# Designing a minibinder for a DUF1289 protein

The target is a DUF1289 domain-containing protein from Verrucomicrobiaceae, or possibly one domain of it, and the binder is a helical protein of 93 residues.

Target sequence: MSASNTNWVCFVCRTSRREPKTSKCIPTCHDCGAECYHIGSKVEVPKREAVKEWRELQAECQRRLDAWREGRQLWRVQRQHFLEKEIARMEALPLNKNRTQKIRELQGELARLLEL

Starting binder: DDDDAAEILEEFKAILKSNDLENQLINLIKIVALFFGDDDDDDDGESSVVVDEALEEIEEAYDDDDEPSDEEISDVIEDIYDIVERYLGVNNQ

Backbone model:
């Protein structure tokens, strides 16, 4: 049977919890009650006293989150450009009811995307 | 180049080679499985709750015999990102 646990940490208290990877609840720190951060099973958890290693781990975890957020934004930008291009293409076609409705749908999707 | 952040960004560049939302969704779930599946050479049927929640969103969108609209697929992609960000949050954010 393969290992099914993963590590969660509290950067405030420099503690860790192992939880099943199938757990639906984000664990909280026993010491301070804050929600723990998921670091996976492959990253070594530093000893509590190793403050520099904890700071480096926190910075890497922050870079991981920032990368996911950047990837999300890159996707949104590409989607925006696609919608703008498709609206322009549809506007260049002969007028008809289906064209008008499709443009409205594309414009609605674009407006929702830009609100984010 | 063992930095998870750099690897994540490289995988996103691969997603963005296509404007096809279904291809983007498929590749997004693969990346989620890569970073949260945490398998050690064994495909034993146990999956991360992150992967399971993302798959539930996909199943809901494809529940009908009809293909989901682009808007529905886009919503699923956004929901998957919301799931990932919930599990990746840091205490001092």

The site runs along a target helix bearing the aromatic residues W68 and W75 and the arginines R69, R72, R76 and R79. Beside it lie a target loop, K21 to K24, and a patch formed by W8, I26 and H38.

All structures and binding outcomes here are computed, and none is measured. Each design makes a pair of changes to the working design, the best one so far, and they are carried forward only if predicted binding improves. Changes always refer to the binder.

## 1. D44E and E46D

For D44E and E46D, the model expects binding to hold. Both loop residues start with only glancing contacts. Afterward, binder E44 rests against target M1, while D46 touches target A3 and hydrogen-bonds to the backbone of S4. Chain ends are often mobile, which may explain why these contacts add so little.

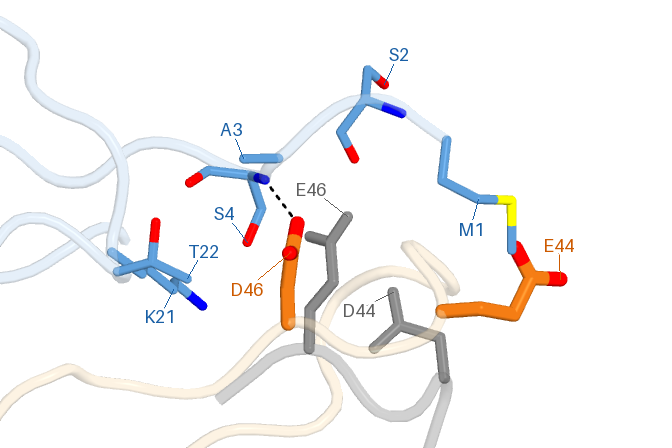
E46D and D44E near target M1, A3 and S4, with old side chains gray, new ones orange and target residues blue. These views use one predicted model apiece and draw its polar contacts as dashes; a bond that most other predictions lack is treated as absent in the text.

## 2. S74F and L88T

With S74F and L88T included, the binder is predicted to underperform the working design. The new phenylalanine reaches target W75, Q78, R79 and F82, far more than serine did. However, the smaller, polar threonine gives up leucine's hold on target L65 and W68, and the whole binder shifts. Either added bulk or lost hydrophobic contact could be responsible.

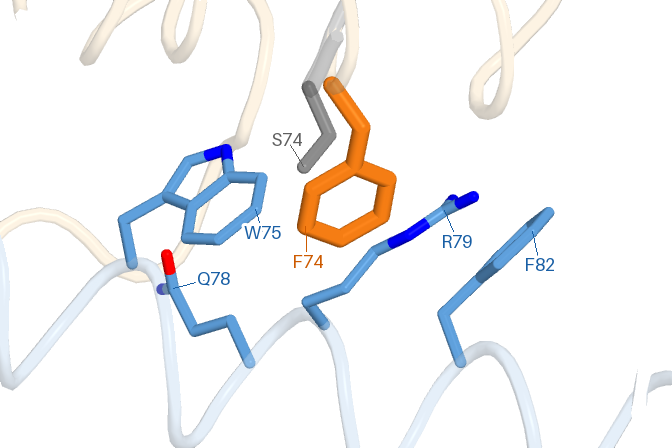
S74F beside target W75, Q78, R79 and F82, with the old binder laid onto the new pose.

## 3. D42N and V49T

With D42N and V49T, predicted binding stays put. Binder position 42 has no lasting contact either way. At the start of helix 3, threonine trades valine's contacts with target T22, S23 and K24 for hydrogen bonds to the backbone of K21 and S23, apparently an even exchange.

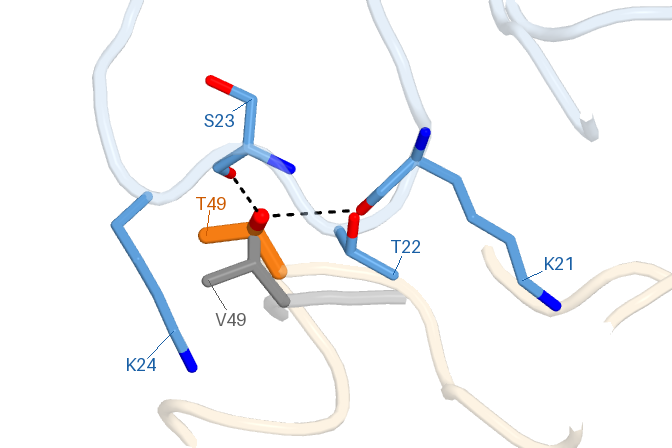
V49T against the target loop from K21 to K24.

## 4. L16F and V32I

The binder with L16F and V32I is expected to match the working design. Leucine in helix 1 touches target L74, W75 and Q78, whereas phenylalanine retains only W75. Isoleucine meets target W68 just as valine does. Larger hydrophobic side chains bring no evident benefit here.

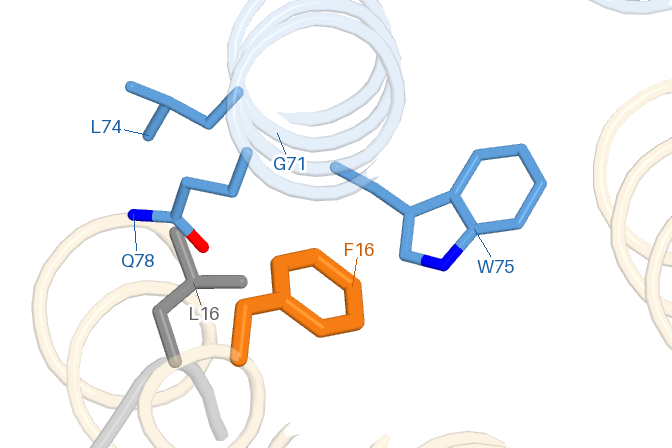
L16F near target L74, W75 and Q78.

## 5. L16A and V90G

For L16A and V90G, the computed effect on binding is neutral. Alanine keeps only target L74, and glycine, in the binder's tail, merely grazes target L65 and R69. Since position 16 tolerates both growing and shrinking, its leucine probably contributes little.

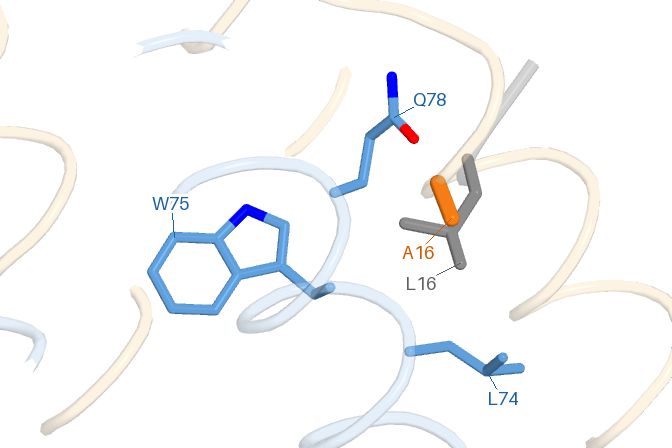
L16A near target L74, W75 and Q78.

## 6. I31L and Y87H

With I31L and Y87H in place, the model suggests the binder plausibly binds about as well. Leucine preserves the contact with target W68. Histidine loses tyrosine's packing against target W8 and I26 and its hydrogen bond to the K24 backbone. Binder R86 picks up target I26, perhaps compensating.

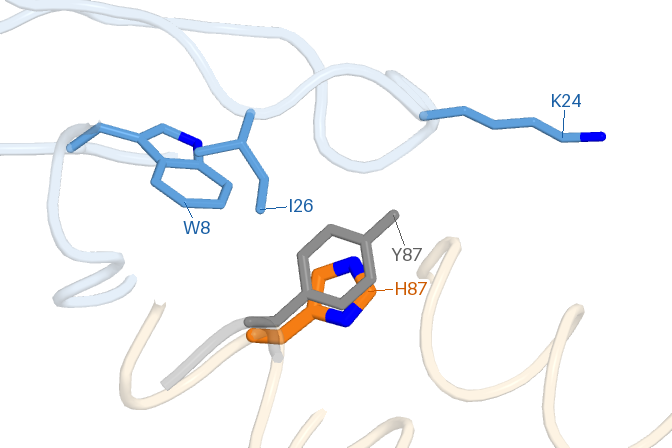
Y87H near target W8, K24 and I26.

## 7. V49G and V90A

For V49G and V90A, the model expects binding to rise. Glycine sheds valine's contacts with target T22, S23 and K24 but keeps the backbone hydrogen bond to K21. Binder E53 now lies against target K24, and E56 forms a salt bridge with it. Alanine only brushes target L65 and R69.

Removing the side chain at 49 may let helix 3 settle closer to the loop, although the two changes cannot be separated. Both enter the working design.

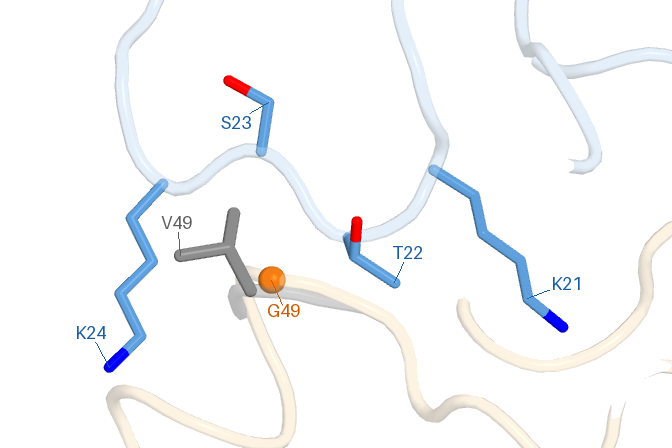
V49G against the target loop from K21 to K24.

## 8. D42K and E46N

With D42K and E46N included, predicted binding should track the working design closely. Binder position 42 still finds no stable partner, even with its charge reversed. Asparagine stays against target T22 but loses a backbone hydrogen bond with K21. Charge seems unimportant at these two loop positions.

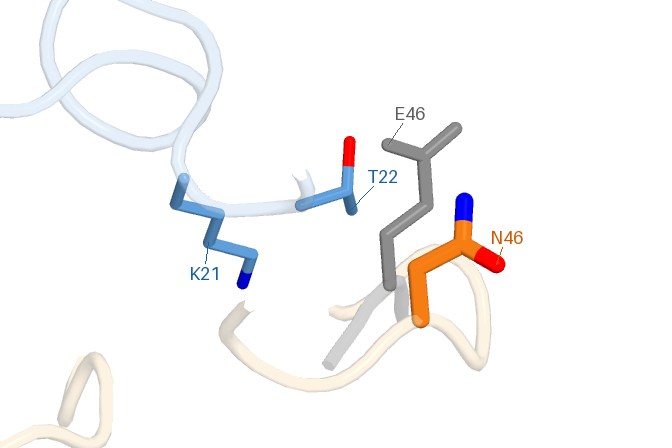
E46N beside target K21 and T22.

## 9. E78W and L88I

With E78W and L88I, predicted binding goes down sharply. Glutamate in helix 4 forms salt bridges with target R72 and R76. Tryptophan spreads across both and reaches target L113, but cannot balance their charge. Isoleucine keeps target L65 and W68 while losing R64. The missing salt bridges are a likely cause, though isoleucine's branched shape may also cost something.

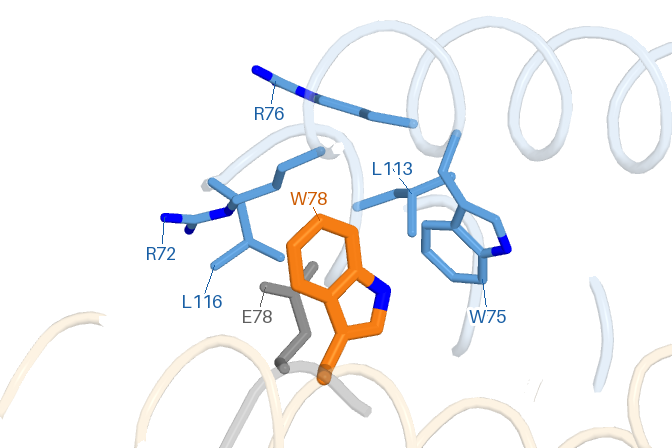
E78W among target R72, W75, R76, L113 and L116.

## 10. E53L and Y81F

The binder with E53L and Y81F is predicted to outbind the working design. Leucine lies against target K24 as glutamate did, and phenylalanine keeps tyrosine's contacts with target W68 and R72. Elsewhere, salt bridges appear from binder D4 to target R64 and from binder R86 to target E35.

Leucine may suit the lysine's hydrocarbon stem, and phenylalanine may avoid burying a hydroxyl, but neither is tested alone. Both join the working design.

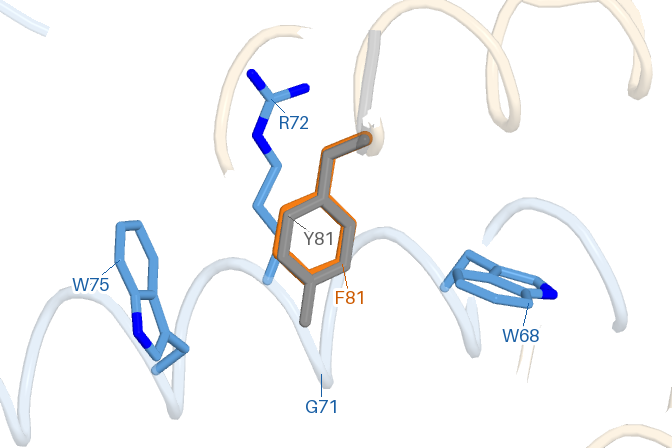
Y81F among target W68, G71, R72 and W75.

## 11. F12W and F36W

For F12W and F36W, the computed effect is strongly unfavorable. Tryptophan at 12 keeps phenylalanine's contacts with target W68 and G71, while tryptophan at 36 keeps W68 but loses H38. Binder I31 and V32 also come away from target W68. The two larger rings probably crowd the cluster around it and displace their neighbors.

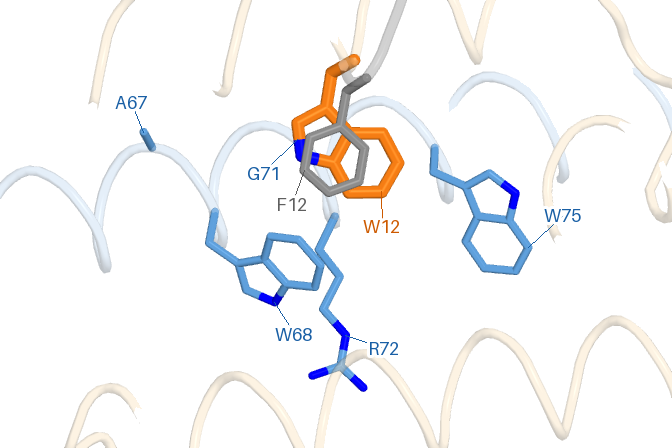
F12W near target A67, W68 and G71.

## 12. L21F and E78D

With L21F and E78D in place, the model suggests the binder plausibly binds worse. Phenylalanine rests on target R79 as leucine did. Aspartate keeps the salt bridges to target R72 and R76 but no longer reaches L116, and binder E71 loses packing against target R112. Glutamate's length may matter alongside its charge, though L21F could share the blame.

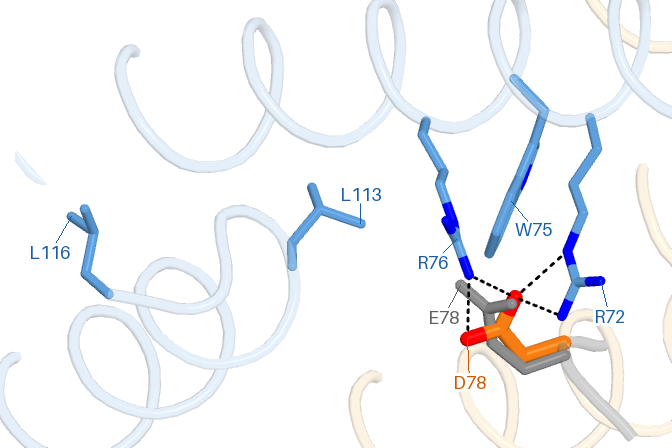
E78D among target R72, W75, R76 and L116.

## 13. S48N and Y87W

For S48N and Y87W, the model expects binding to hold. Asparagine stays against target K21 and adds a hydrogen bond to H38. Tryptophan covers target W8, I26 and H38 as tyrosine does, exchanging a hydrogen bond to the S23 backbone for contact with K24. This patch appears to have room for a bigger ring without rewarding it.

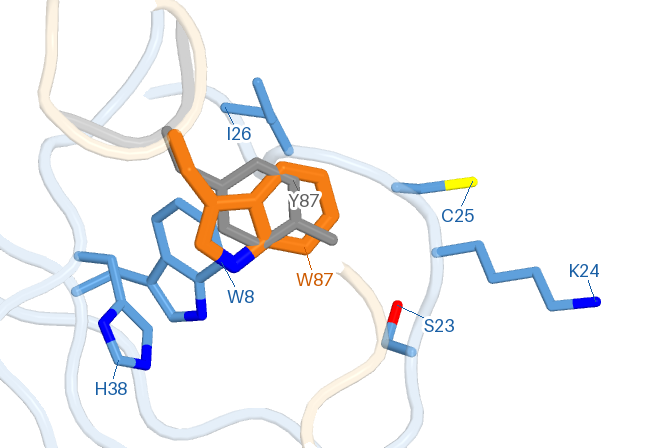
Y87W beside target W8, K24, I26 and H38.

## 14. D39Y and L88Y

With D39Y and L88Y included, the binder is predicted to underperform the working design. Binder position 39 swaps a hydrogen bond to target S41 for a backbone one with target K42. Tyrosine at 88 abandons target L65 and W68 and hydrogen-bonds to H38 instead. Every replacement of binder L88 has accompanied a predicted loss, suggesting leucine fits especially well, though a second change is always present.

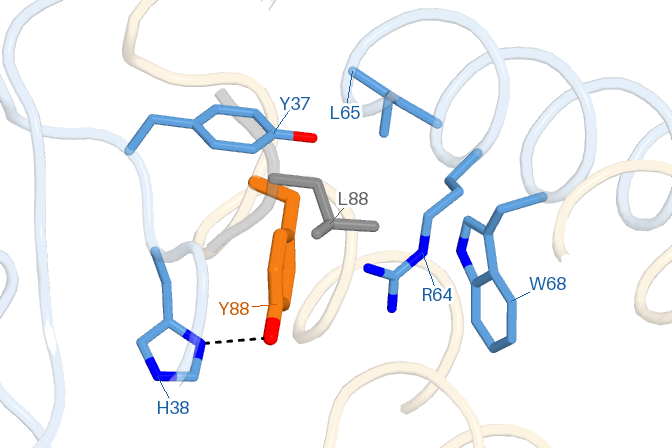
L88Y near target H38, L65 and W68.

## 15. I8L and L16A

With I8L and L16A, predicted binding stays put. Leucine at 8 keeps target A67 and W68 but loses R64, and alanine at 16 retains only target Q78. Binder F35 gains contact with target R64 and W68, possibly filling in. Again, the leucine at 16 looks dispensable.

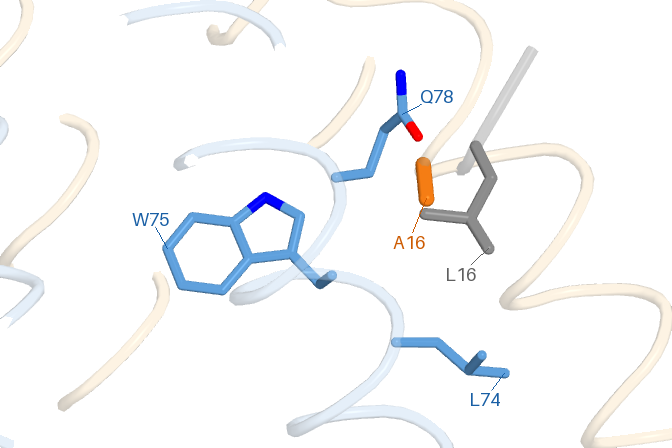
L16A beside target L74, W75 and Q78.

## 16. G49Y and Y87W

The binder with G49Y and Y87W is expected to fall short of the working design. Tyrosine at 49 adds contacts with target T22, S23 and K24, but binder L53 and E56 both lose K24. Tryptophan still covers target W8, I26 and H38, without the backbone hydrogen bond to H38.

Because Y87W is tolerated in design 13, G49Y is the likelier cause. Bulk here may hold helix 3 away from the loop.

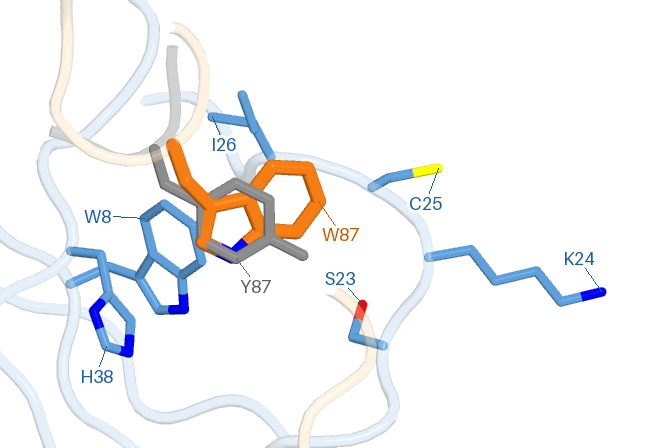
Y87W beside target W8, S23, I26 and H38.

## 17. I31H and E56Q

For I31H and E56Q, the computed effect is neutral. Histidine takes over isoleucine's contact with target W68, while uncharged glutamine loses the salt bridge to target K24. That bridge therefore seems nonessential, and is unlikely to explain designs 7 and 16 by itself.

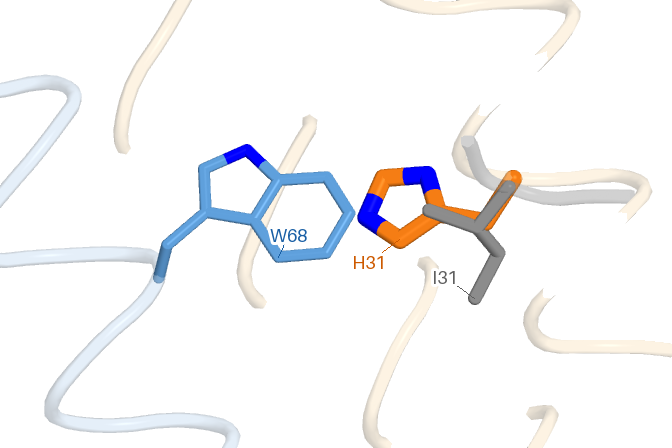
I31H against target W68.

## 18. F12L and F81W

With F12L and F81W in place, the model suggests the binder plausibly binds about the same. Leucine retains target W68 and G71. Tryptophan keeps target W68 and R72 and extends to G71 and W75. Both positions face the same stretch of helix, so shrinking one may make room for enlarging the other.

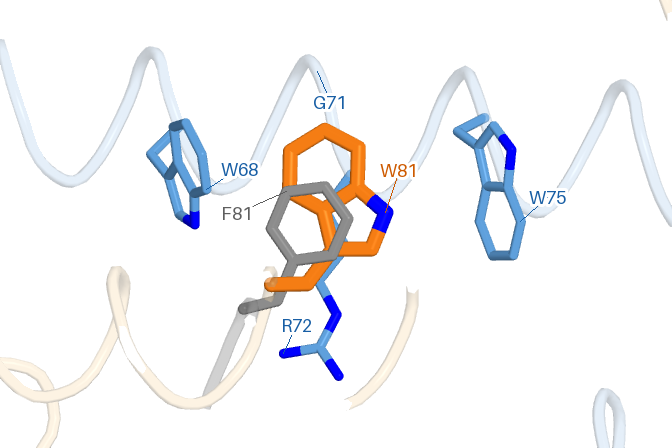
F81W among target W68, G71, R72 and W75.

## 19. Y87V and N92R

For Y87V and N92R, the model expects binding to hold. Valine keeps target W8, I26 and H38, including the backbone hydrogen bond to H38, but loses the bond to S23. In the binder's tail, arginine stays against target Y37 and adds a salt bridge to E35. Unless that masks a loss, position 87 needs no aromatic ring.

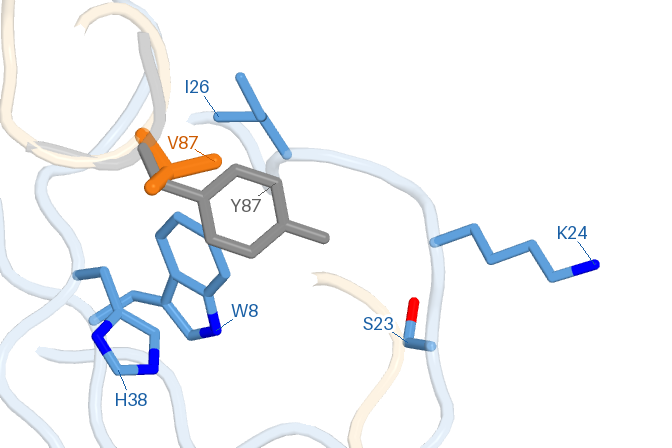
Y87V beside target W8, I26 and H38.

## The resulting binder

The best overall is design 10, which carries V49G, E53L, Y81F and V90A. It is predicted to bind far better than the starting binder, and its interface is modelled with confidence.

Final binder: DDDDAAEILEEFKAILKSNDLENQLINLIKIVALFFGDDDDDDDGESSGVVDLALEEIEEAYDDDDEPSDEEISDVIEDIFDIVERYLGANNQ

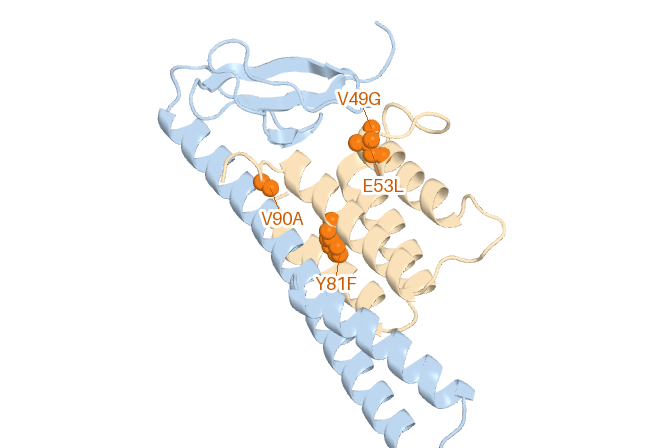
The final complex, with the target pale blue, the binder pale orange and side chains that differ from the start as orange spheres.

## What this target wants

The predictions favor a snug hydrophobic cluster around target W68, supplied by binder I8, F12, I31, V32, F36, F81, V84 and L88. Leucine is the safest choice at 88, and phenylalanine at 36. Positions 8, 31 and 32 accept modest substitutions, and leucine at 12 is tolerated alongside tryptophan at 81.

Beside that cluster, the modelled interface pairs acidic residues in helix 4 with target arginines. Binder E78 meets R72 and R76, and glutamate is favored there for its charge and perhaps its reach. Binder D70, E71, D75, D82 and E85 add further salt bridges, though none is varied here.

At the target's K21 to K24 loop, the predictions favor glycine at binder position 49, keeping its backbone hydrogen bond, with leucine at 53 against target K24. These arrive with A90 and F81 respectively, so their individual worth is uncertain. Binder positions 16, 42, 46 and 87 are comparatively forgiving.

The predictions argue against tryptophans at both 12 and 36, a large ring at 49, and replacing E78 or L88. Phenylalanine at 21 or 74 and tyrosine at 39 also warrant caution, since each appears only in a design predicted to bind worse. Extra contacts are a poor bargain when they displace those around target W68 or the salt bridges beside it.